User: The target is the ribonuclease P protein component from Chloroflexota.

Target sequence: MNGSAIGVGKAERLKKSSDFRVVLQKGRFWADDLMGIRARPNAQGITRIGLITSKKIGKAVVRNRVKRLLREASKPLPIAPGWDIVIIARQAAAEAPYREIEACLRKLLKRANLLGEDG

Starting minibinder sequence: QSKIPLLFNPEKLKEITADELIEILEEAIALVRNGEITDKEADKILGKLFKAFSYAQDRGITEAEQKKIEKLFMELISAQ

A model of the two together, with the target as the first chain:
Amino acid sequence: MNGSAIGVGKAERLKKSSDFRVVLQKGRFWADDLMGIRARPNAQGITRIGLITSKKIGKAVVRNRVKRLLREASKPLPIAPGWDIVIIARQAAAEAPYREIEACLRKLLKRANLLGEDG
Amino acid sequence: QSKIPLLFNPEKLKEITADELIEILEEAIALVRNGEITDKEADKILGKLFKAFSYAQDRGITEAEQKKIEKLFMELISAQ
């Protein structure tokens, strides 16, 4: 049986609250108009991405839309392996078109030197 | 003397120093904690602070400045 952990995608979801807290306390921070990212190296060898939206961003359906757009924007990006990354979206991200979210995320990852050879 | 207005002048936004950014972050945290601005106003200020930080990073800031600014951003975000 093939191992399901073999990297079909470039990144997995960051799930444990303790892992989120480590990134939020010890990761380096970059920010631009719609969001910030906090990132630190991990020992897993694959990149894990967590998404944080404030309860003040709106109702659950709005927060889920922002999370979905960020997941879609991150999928095609050649993100460097071995990082835990937390994306922190502003309230304004709920109103932003997909292309603005994509551009903001790409710019931040590039500034953080987290994009690989194709980025 | 409030430095928040610097955030809303596009030319000055690009020139905000790390020390000024720290002062503005501390002022914004106080305004949020005291209930002196609305959630929408706080989010607008946060966006301008994000942009000011981006410009400051591009000009070069020290590791000590970076760590202090990171801490203040997390305080501001959590205060909302």
């Amino acid at each position: 049986m093939n191992g399901s952990a073999i990297g079909v995608g470039k990144a997995e979801r960051l799930k444990k609250s303790s892992d989120f807290r480590v990134v939020l306390q010890k990761g380096r921070f970059w920010a631009d108009d719609l969001m910030g990212i906090r990132a630190r190296p991990n020992a897993q060898g694959i990149t894990r991405i967590g998404l944080i939206t404030s309860k003040k961003i709106g109702k659950a359906v709005v927060r889920n839309r922002v999370k979905r757009l960020l997941r879609e924007a991150s999928k095609p990006l050649p993100i460097a392996p071995g990082w835990d990354i937390v994306i922190i979206a502003r309230q304004a991200a709920a109103e932003a078109p997909y292309r603005e979210i994509e551009a903001c995320l790409r710019k931040l990852l590039k500034r953080a030197n987290l994009l690989g050879e194709d980025g | 003397q409030s430095k928040i207005p610097l955030l809303f002048n596009p030319e000055k936004l690009k020139e905000i120093t790390a020390d000024e950014l720290i002062e503005i972050l501390e002022e914004a945290i106080a305004l949020v904690r005291n209930g002196e601005i609305t959630d929408k106003e706080a989010d607008k200020i946060l966006g301008k602070l994000f942009k000011a930080f981006s410009y400051a990073q591009d000009r070069g800031i020290t590791e000590a400045e970076q760590k202090k600014i990171e801490k203040l951003f997390m305080e501001l975000i959590s205060a909302q």

Expert: Every structure and change in binding described here is a prediction, not a measurement.

User: What happens if the binder takes D to L at position 39, D to R at 43 and F to Y at 50?

Expert: These swaps are predicted to destabilize the complex greatly, leaving no reliable binding arrangement. In the starting binder, D39 forms a salt bridge with target K56, and D43 with target R90. Leucine has no charge and arginine brings a repelling one, which may explain the loss. Tyrosine also adds a hydroxyl where F50 nestles against target F29, A31 and M35.

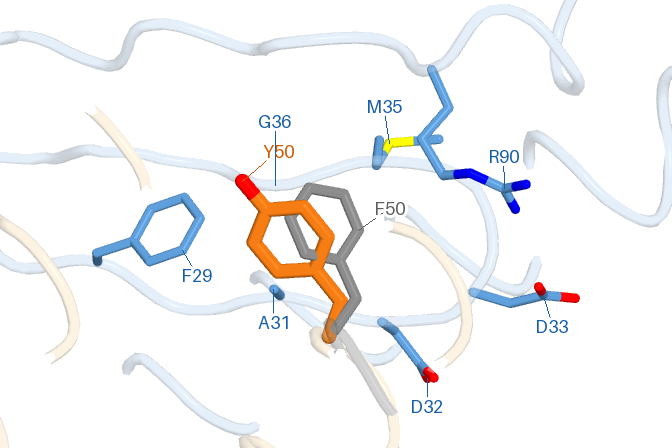
F to Y at 50, overlaid on the earlier pose near target F29, M35 and R90, with the old side chain gray, the new orange and target residues blue. Only one of the repeated predictions is pictured each time, with dashes for its possible hydrogen bonds; the text counts only contacts that most of the models share.

User: How about D to H at 39, L to H at 46 and Q to M at 57?

Expert: Affinity is expected to fall sharply, and the binder's placement becomes uncertain. Histidine is mostly neutral, so it probably replaces neither D39's salt bridge nor L46's nonpolar contact with target R90. Methionine cannot reproduce Q57's hydrogen bonds to target R111 and the F29 backbone.

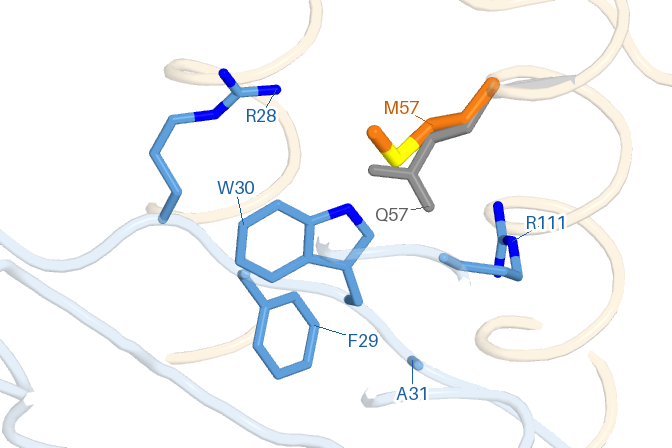
Q to M at 57, overlaid on the earlier pose near target F29 and R111.

User: And D to S at 43, E to Y at 70 and I to L at 77?

Expert: A large destabilization is predicted, with no dependable model of the complex. Binder D43 and E70 pair with target R90 and R38, and both also hydrogen-bond to the target's backbone. Losing these acids plausibly matters more than reshaping I77, which rests against target I88.

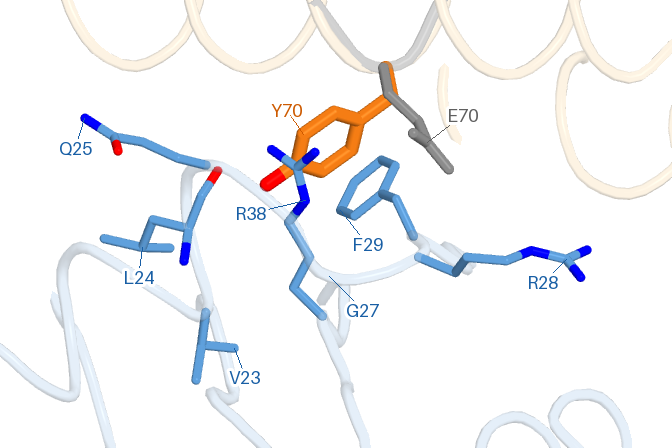
E to Y at 70, overlaid on the earlier pose near target R28, F29 and R38.

User: What do F to M at 50 and E to F at 70 do?

Expert: They are expected to reduce affinity. The binder shifts, and M50 keeps target F29, M35 and R90 but misses A31 and D32, which the ring reached. F70 lies against target L24, R38 and I88, giving up the glutamate's salt bridge and hydrogen bond. Binder K51 gains a salt bridge with target D33, but D58 loses its own with target R111, and M74 leaves target F29. The new contacts apparently fail to repay the old.

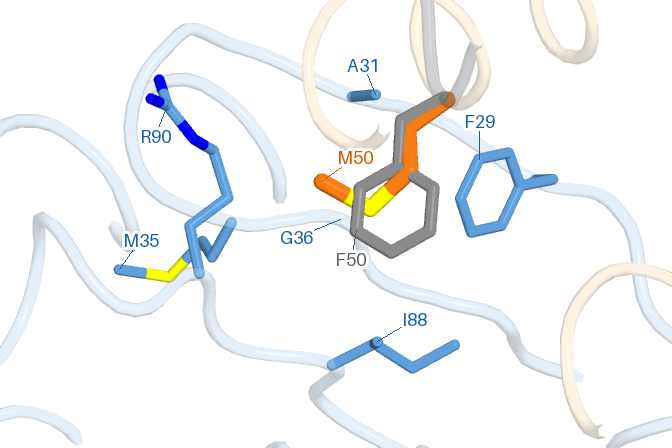
F to M at 50 near target F29, M35 and R90, with the old binder overlaid on the new pose.

User: What about D to T at 43, E to D at 70 and F to M at 73?

Expert: The complex is predicted to be much less stable, and its geometry is unresolved. Threonine removes the charge facing target R90, and methionine removes a ring from beside target F29. Aspartate keeps E70's charge but may be too short to reach both target R38 and the F29 backbone.

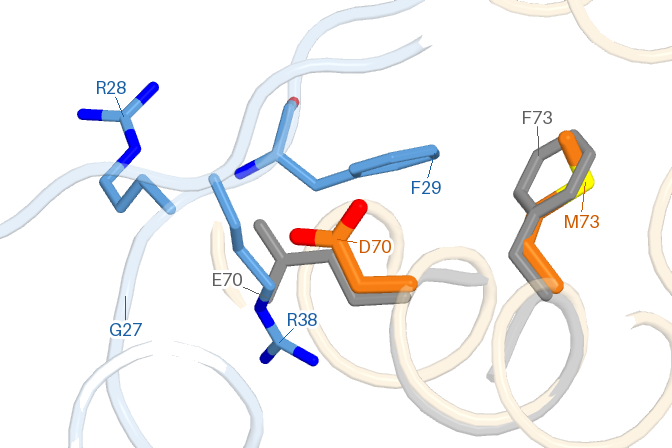
E to D at 70 and F to M at 73, overlaid on the earlier pose near target F29 and R38.

User: Suppose the swaps are K to D at 51 and F to N at 53?

Expert: Expected affinity drops steeply, with no trustworthy fit. Binder K51 pairs with target D32, so aspartate could turn attraction into repulsion, even while relieving the like-charge pairing with target K107. The small, polar asparagine probably covers target F29 less well than F53 does. The starting binder is still the current lead.

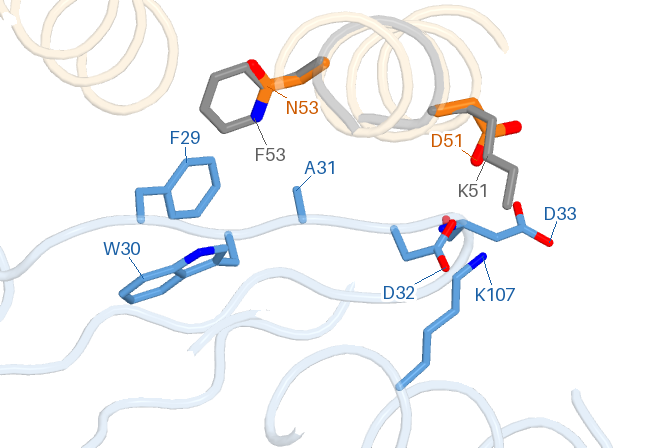
K to D at 51 and F to N at 53, overlaid on the earlier pose near target F29, D32 and K107.

User: How does the design with K to E at 44 and Q to M at 80 fare?

Expert: It is predicted to stabilize the complex and becomes the current lead, carrying both swaps forward. Position 44 only grazes target R90 either way, and position 80 keeps its backbone hydrogen bond to target K56. The contacts therefore don't explain the gain, though an acid may suit the nearby arginine better than lysine does.

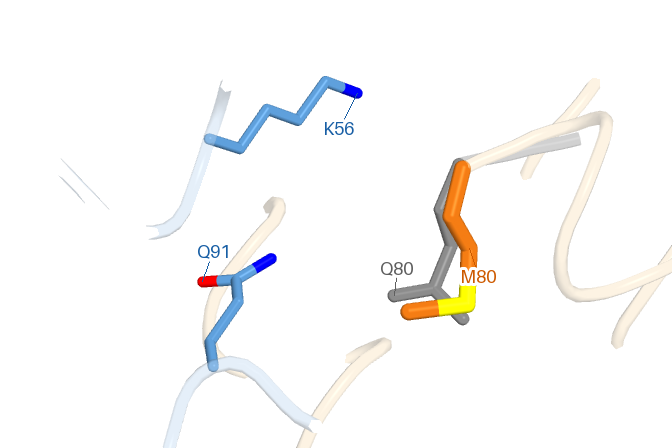
Q to M at 80, near target K56 and Q91.

User: And D to E at 19, I to M at 24 and S to G at 54?

Expert: This set is expected to enhance affinity, and all of it passes into the current lead. Binder positions 19 and 24 make no lasting target contact, before or after. Glycine gives up the serine's side-chain hydrogen bond to target R111 but keeps the backbone one. The hydroxyl seems dispensable, yet the source of the gain is unclear.

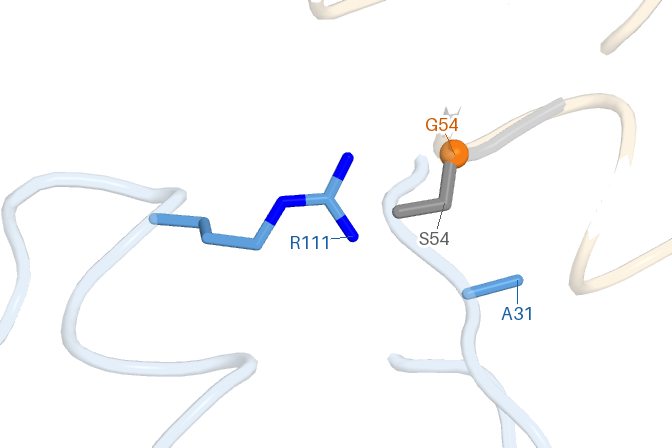
S to G at 54, near target A31 and R111.

User: What follows from E to H at 44 and F to I at 73?

Expert: Together they are predicted to destabilize the complex severely. H44 still just brushes target R90, and I73 still meets target F29, but binder M74 loses its contact with that ring. A branched side chain may support this hydrophobic cluster less well than phenylalanine, although the lost charge at 44 could also contribute.

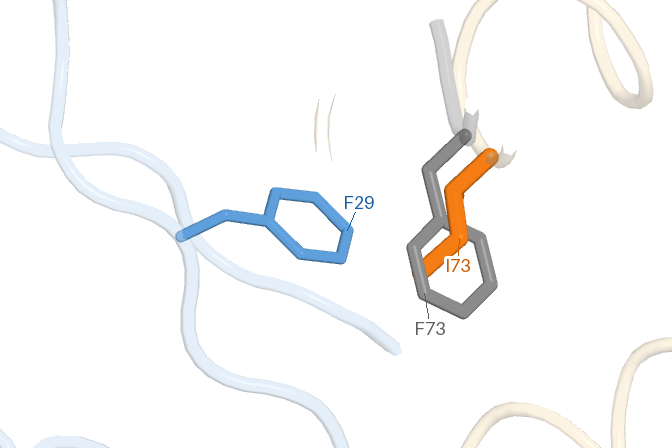
F to I at 73, beside target F29.

User: What about F to W at 53, E to K at 70 and F to L at 73?

Expert: A major reduction in affinity is expected, and no convincing arrangement emerges. In the current lead, E70 forms salt bridges with target R28 and R38, both of which would likely repel lysine. The other swaps resize side chains touching target F29, enlarging one and shrinking the other.

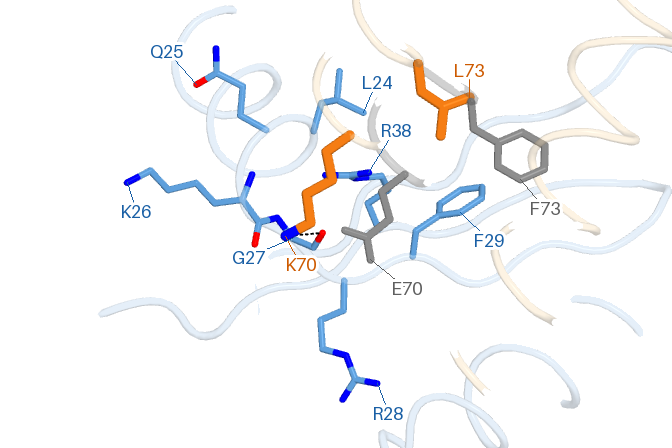
E to K at 70 and F to L at 73, near target R28, F29 and R38.

User: And G to R at 54 with E to L at 70?

Expert: The prediction is a far less stable complex, with the binder's position in doubt. Arginine puts bulk and positive charge where G54's backbone bonds to target R111. Leucine can offer neither E70's salt bridges nor its hydrogen bond to the target F29 backbone. Either could be responsible.

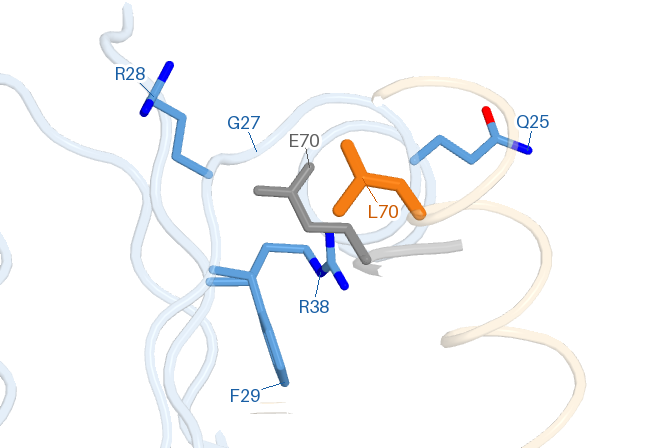
E to L at 70, near target R28, F29 and R38.

User: How do F to P at 50, E to N at 63 and F to D at 73 turn out?

Expert: They are expected to reduce affinity drastically, and the complex cannot be modelled reliably. Proline removes F50's broad contact and may kink its helix. Asparagine lacks the charge that pairs E63 with target R28, while aspartate puts a charge against target F29, where F73 offers a nonpolar ring.

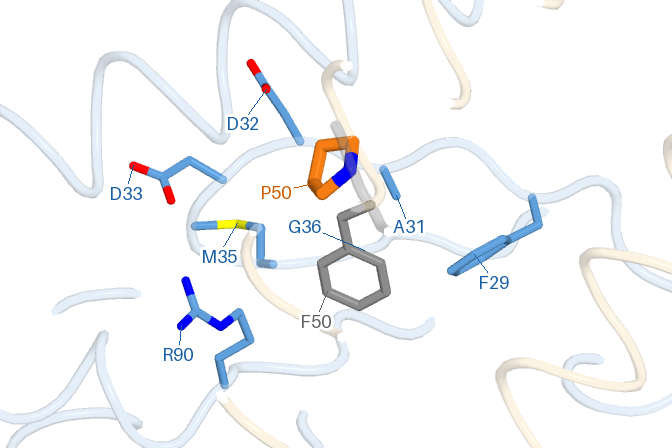
F to P at 50, overlaid on the earlier pose near target F29, M35 and R90.

User: What of D to Y at 43 and E to F at 44?

Expert: Predicted stability falls a long way, without a settled binding geometry. Two acids near target R90 become bulky rings. Binder E44 only skims that arginine, whereas D43 pairs with it and hydrogen-bonds to the backbone of target Q91 and A92, so position 43 is the likelier cause.

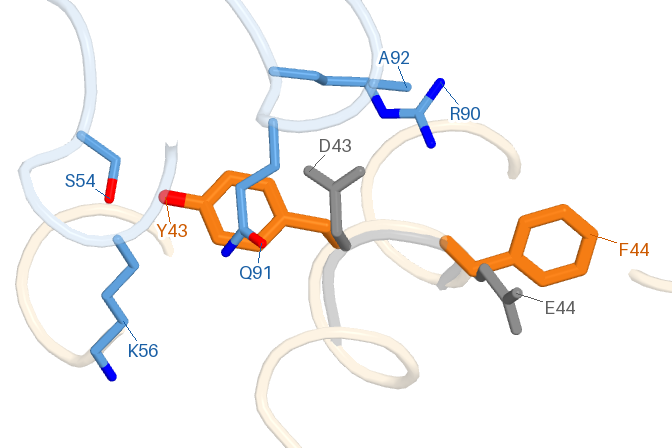
D to Y at 43 and E to F at 44, overlaid on the earlier pose near target R90, Q91 and A92.

User: What about Q to P at 1, I to L at 69 and A to Q at 79?

Expert: These swaps are predicted to stabilize the complex, and the current lead now includes them. Binder positions 1 and 69 have no persistent target contact in either form. Q79 gains a glancing contact with target K56, and M80's backbone hydrogen bond moves from target K56 to target S54. The binder's tail may sit better, but these small changes don't clearly explain the result.

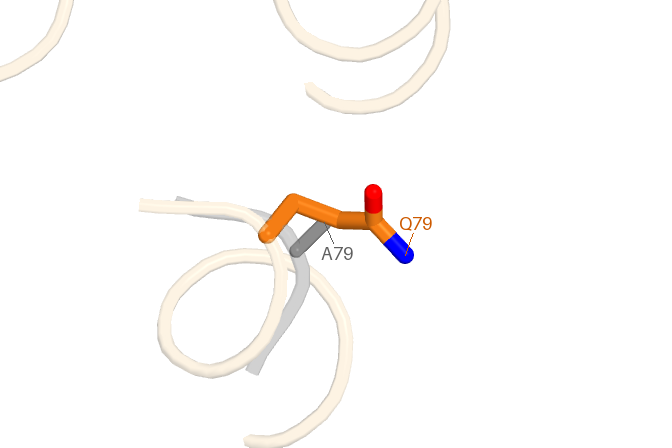
A to Q at 79, with no target residue close enough to draw.

User: And D to N at 39, E to D at 44 and F to H at 53?

Expert: Much weaker affinity is expected, with no credible placement of the binder. Asparagine resembles D39 in shape but cannot form its salt bridge with target K56. Histidine offers target F29 a smaller, more polar ring than F53. Both seem likelier causes than shortening the peripheral acid at 44.

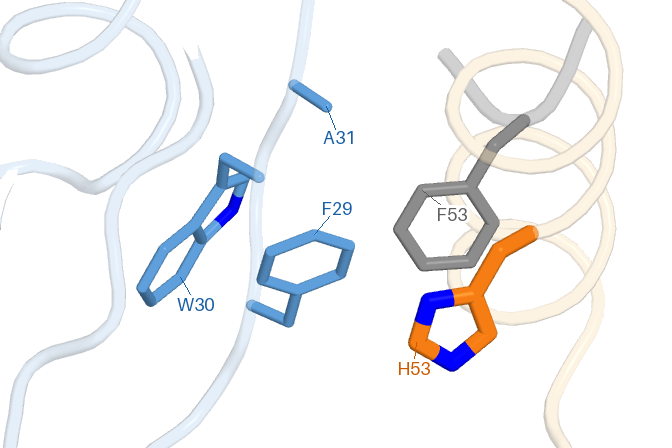
F to H at 53, near target F29, W30 and A31.

User: What happens with G to W at 47 and F to Q at 50?

Expert: The pair is predicted to destabilize the complex heavily, leaving its structure uncertain. Binder G47 lightly touches target D33 and R90, so there may be no room for tryptophan. Glutamine also replaces F50's ring with a polar group against a largely nonpolar patch.

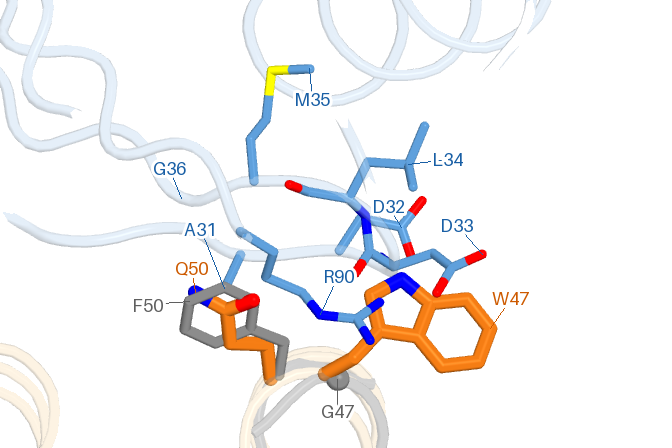
G to W at 47 and F to Q at 50, overlaid on the earlier pose near target D33, M35 and R90.

User: How about E to Y at 70, F to M at 73 and M to W at 74?

Expert: Affinity is expected to suffer greatly, and no well-defined complex results. The binder loses E70's salt bridge with target R38 and F73's ring beside target F29. Tryptophan may also crowd the space where flexible M74 fits among target F29, R38 and I88.

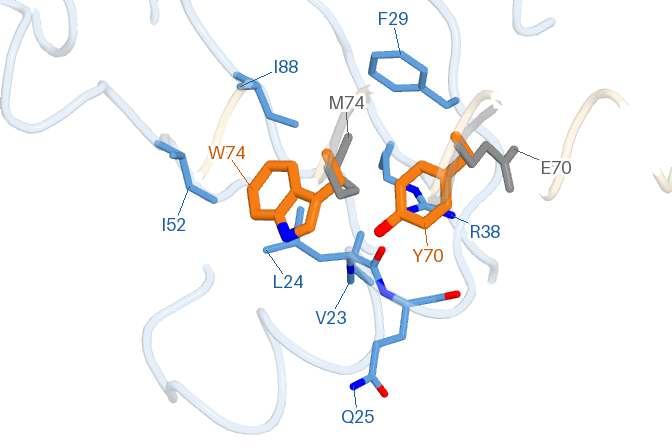
E to Y at 70 and M to W at 74, overlaid on the earlier pose near target F29, R38 and I88.

User: And D to E at 43, F to V at 53 and E to S at 63?

Expert: Strong destabilization is predicted, with no dependable fit. Glutamate keeps D43's charge, but its extra length could misalign the hydrogen bonds to target Q91 and A92. Valine offers target F29 less surface, and serine forfeits the salt bridge with target R28.

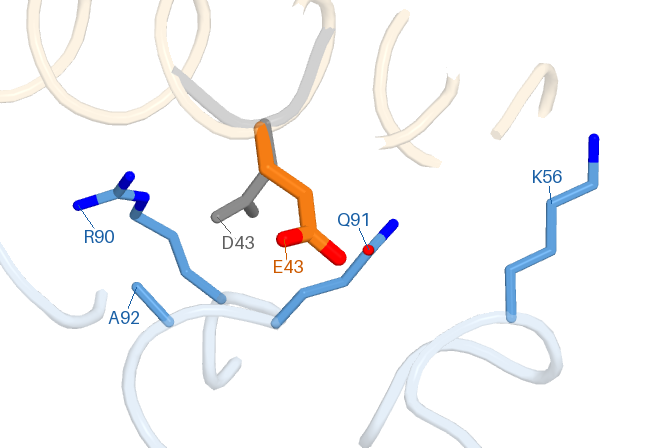
D to E at 43, overlaid on the earlier pose near target R90, Q91 and A92.

User: Which design is best overall, and what does this target want?

Expert: The best is the current lead, which is expected to enhance affinity greatly over the start and has a confidently predicted interface. It carries Q to P at 1, D to E at 19, I to M at 24, K to E at 44, S to G at 54, I to L at 69, A to Q at 79 and Q to M at 80.

Its sequence: PSKIPLLFNPEKLKEITAEELIEMLEEAIALVRNGEITDKEADEILGKLFKAFGYAQDRGITEAEQKKLEKLFMELISQM

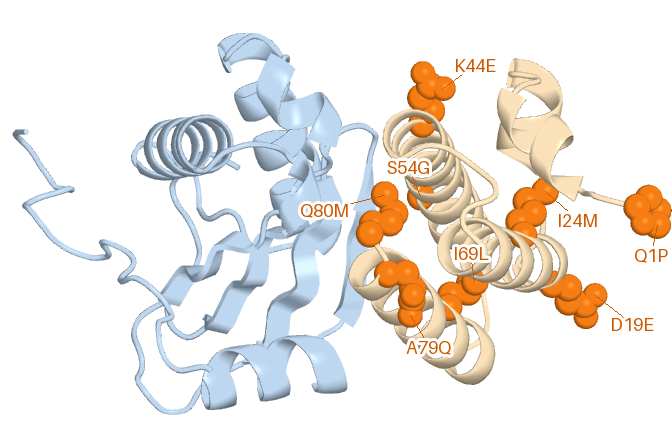
The final complex, with the target pale blue, the binder pale orange and side chains differing from the start as orange spheres.

Because the swaps come in groups, each position's needs are inferred. The predictions favor a hydrophobic core on two binder helices: phenylalanines at 50, 53 and 73 around target F29, M74 and I77 against target I88, and L46 against target R90.

Around that core they favor complementary charges, with binder D39, D43, E63 and E70 facing target K56, R90, R28 and R38 respectively, and binder K51 facing target D32. Binder Q57, Q66 and E70 supply hydrogen bonds to the target F29 backbone.

The predictions disfavor designs that neutralize or reverse those charges, resize D43 or E70, replace the phenylalanines, or add bulk at 47, 54 or 74. They favor keeping the core and its salt bridges intact while varying the rim and positions away from the target.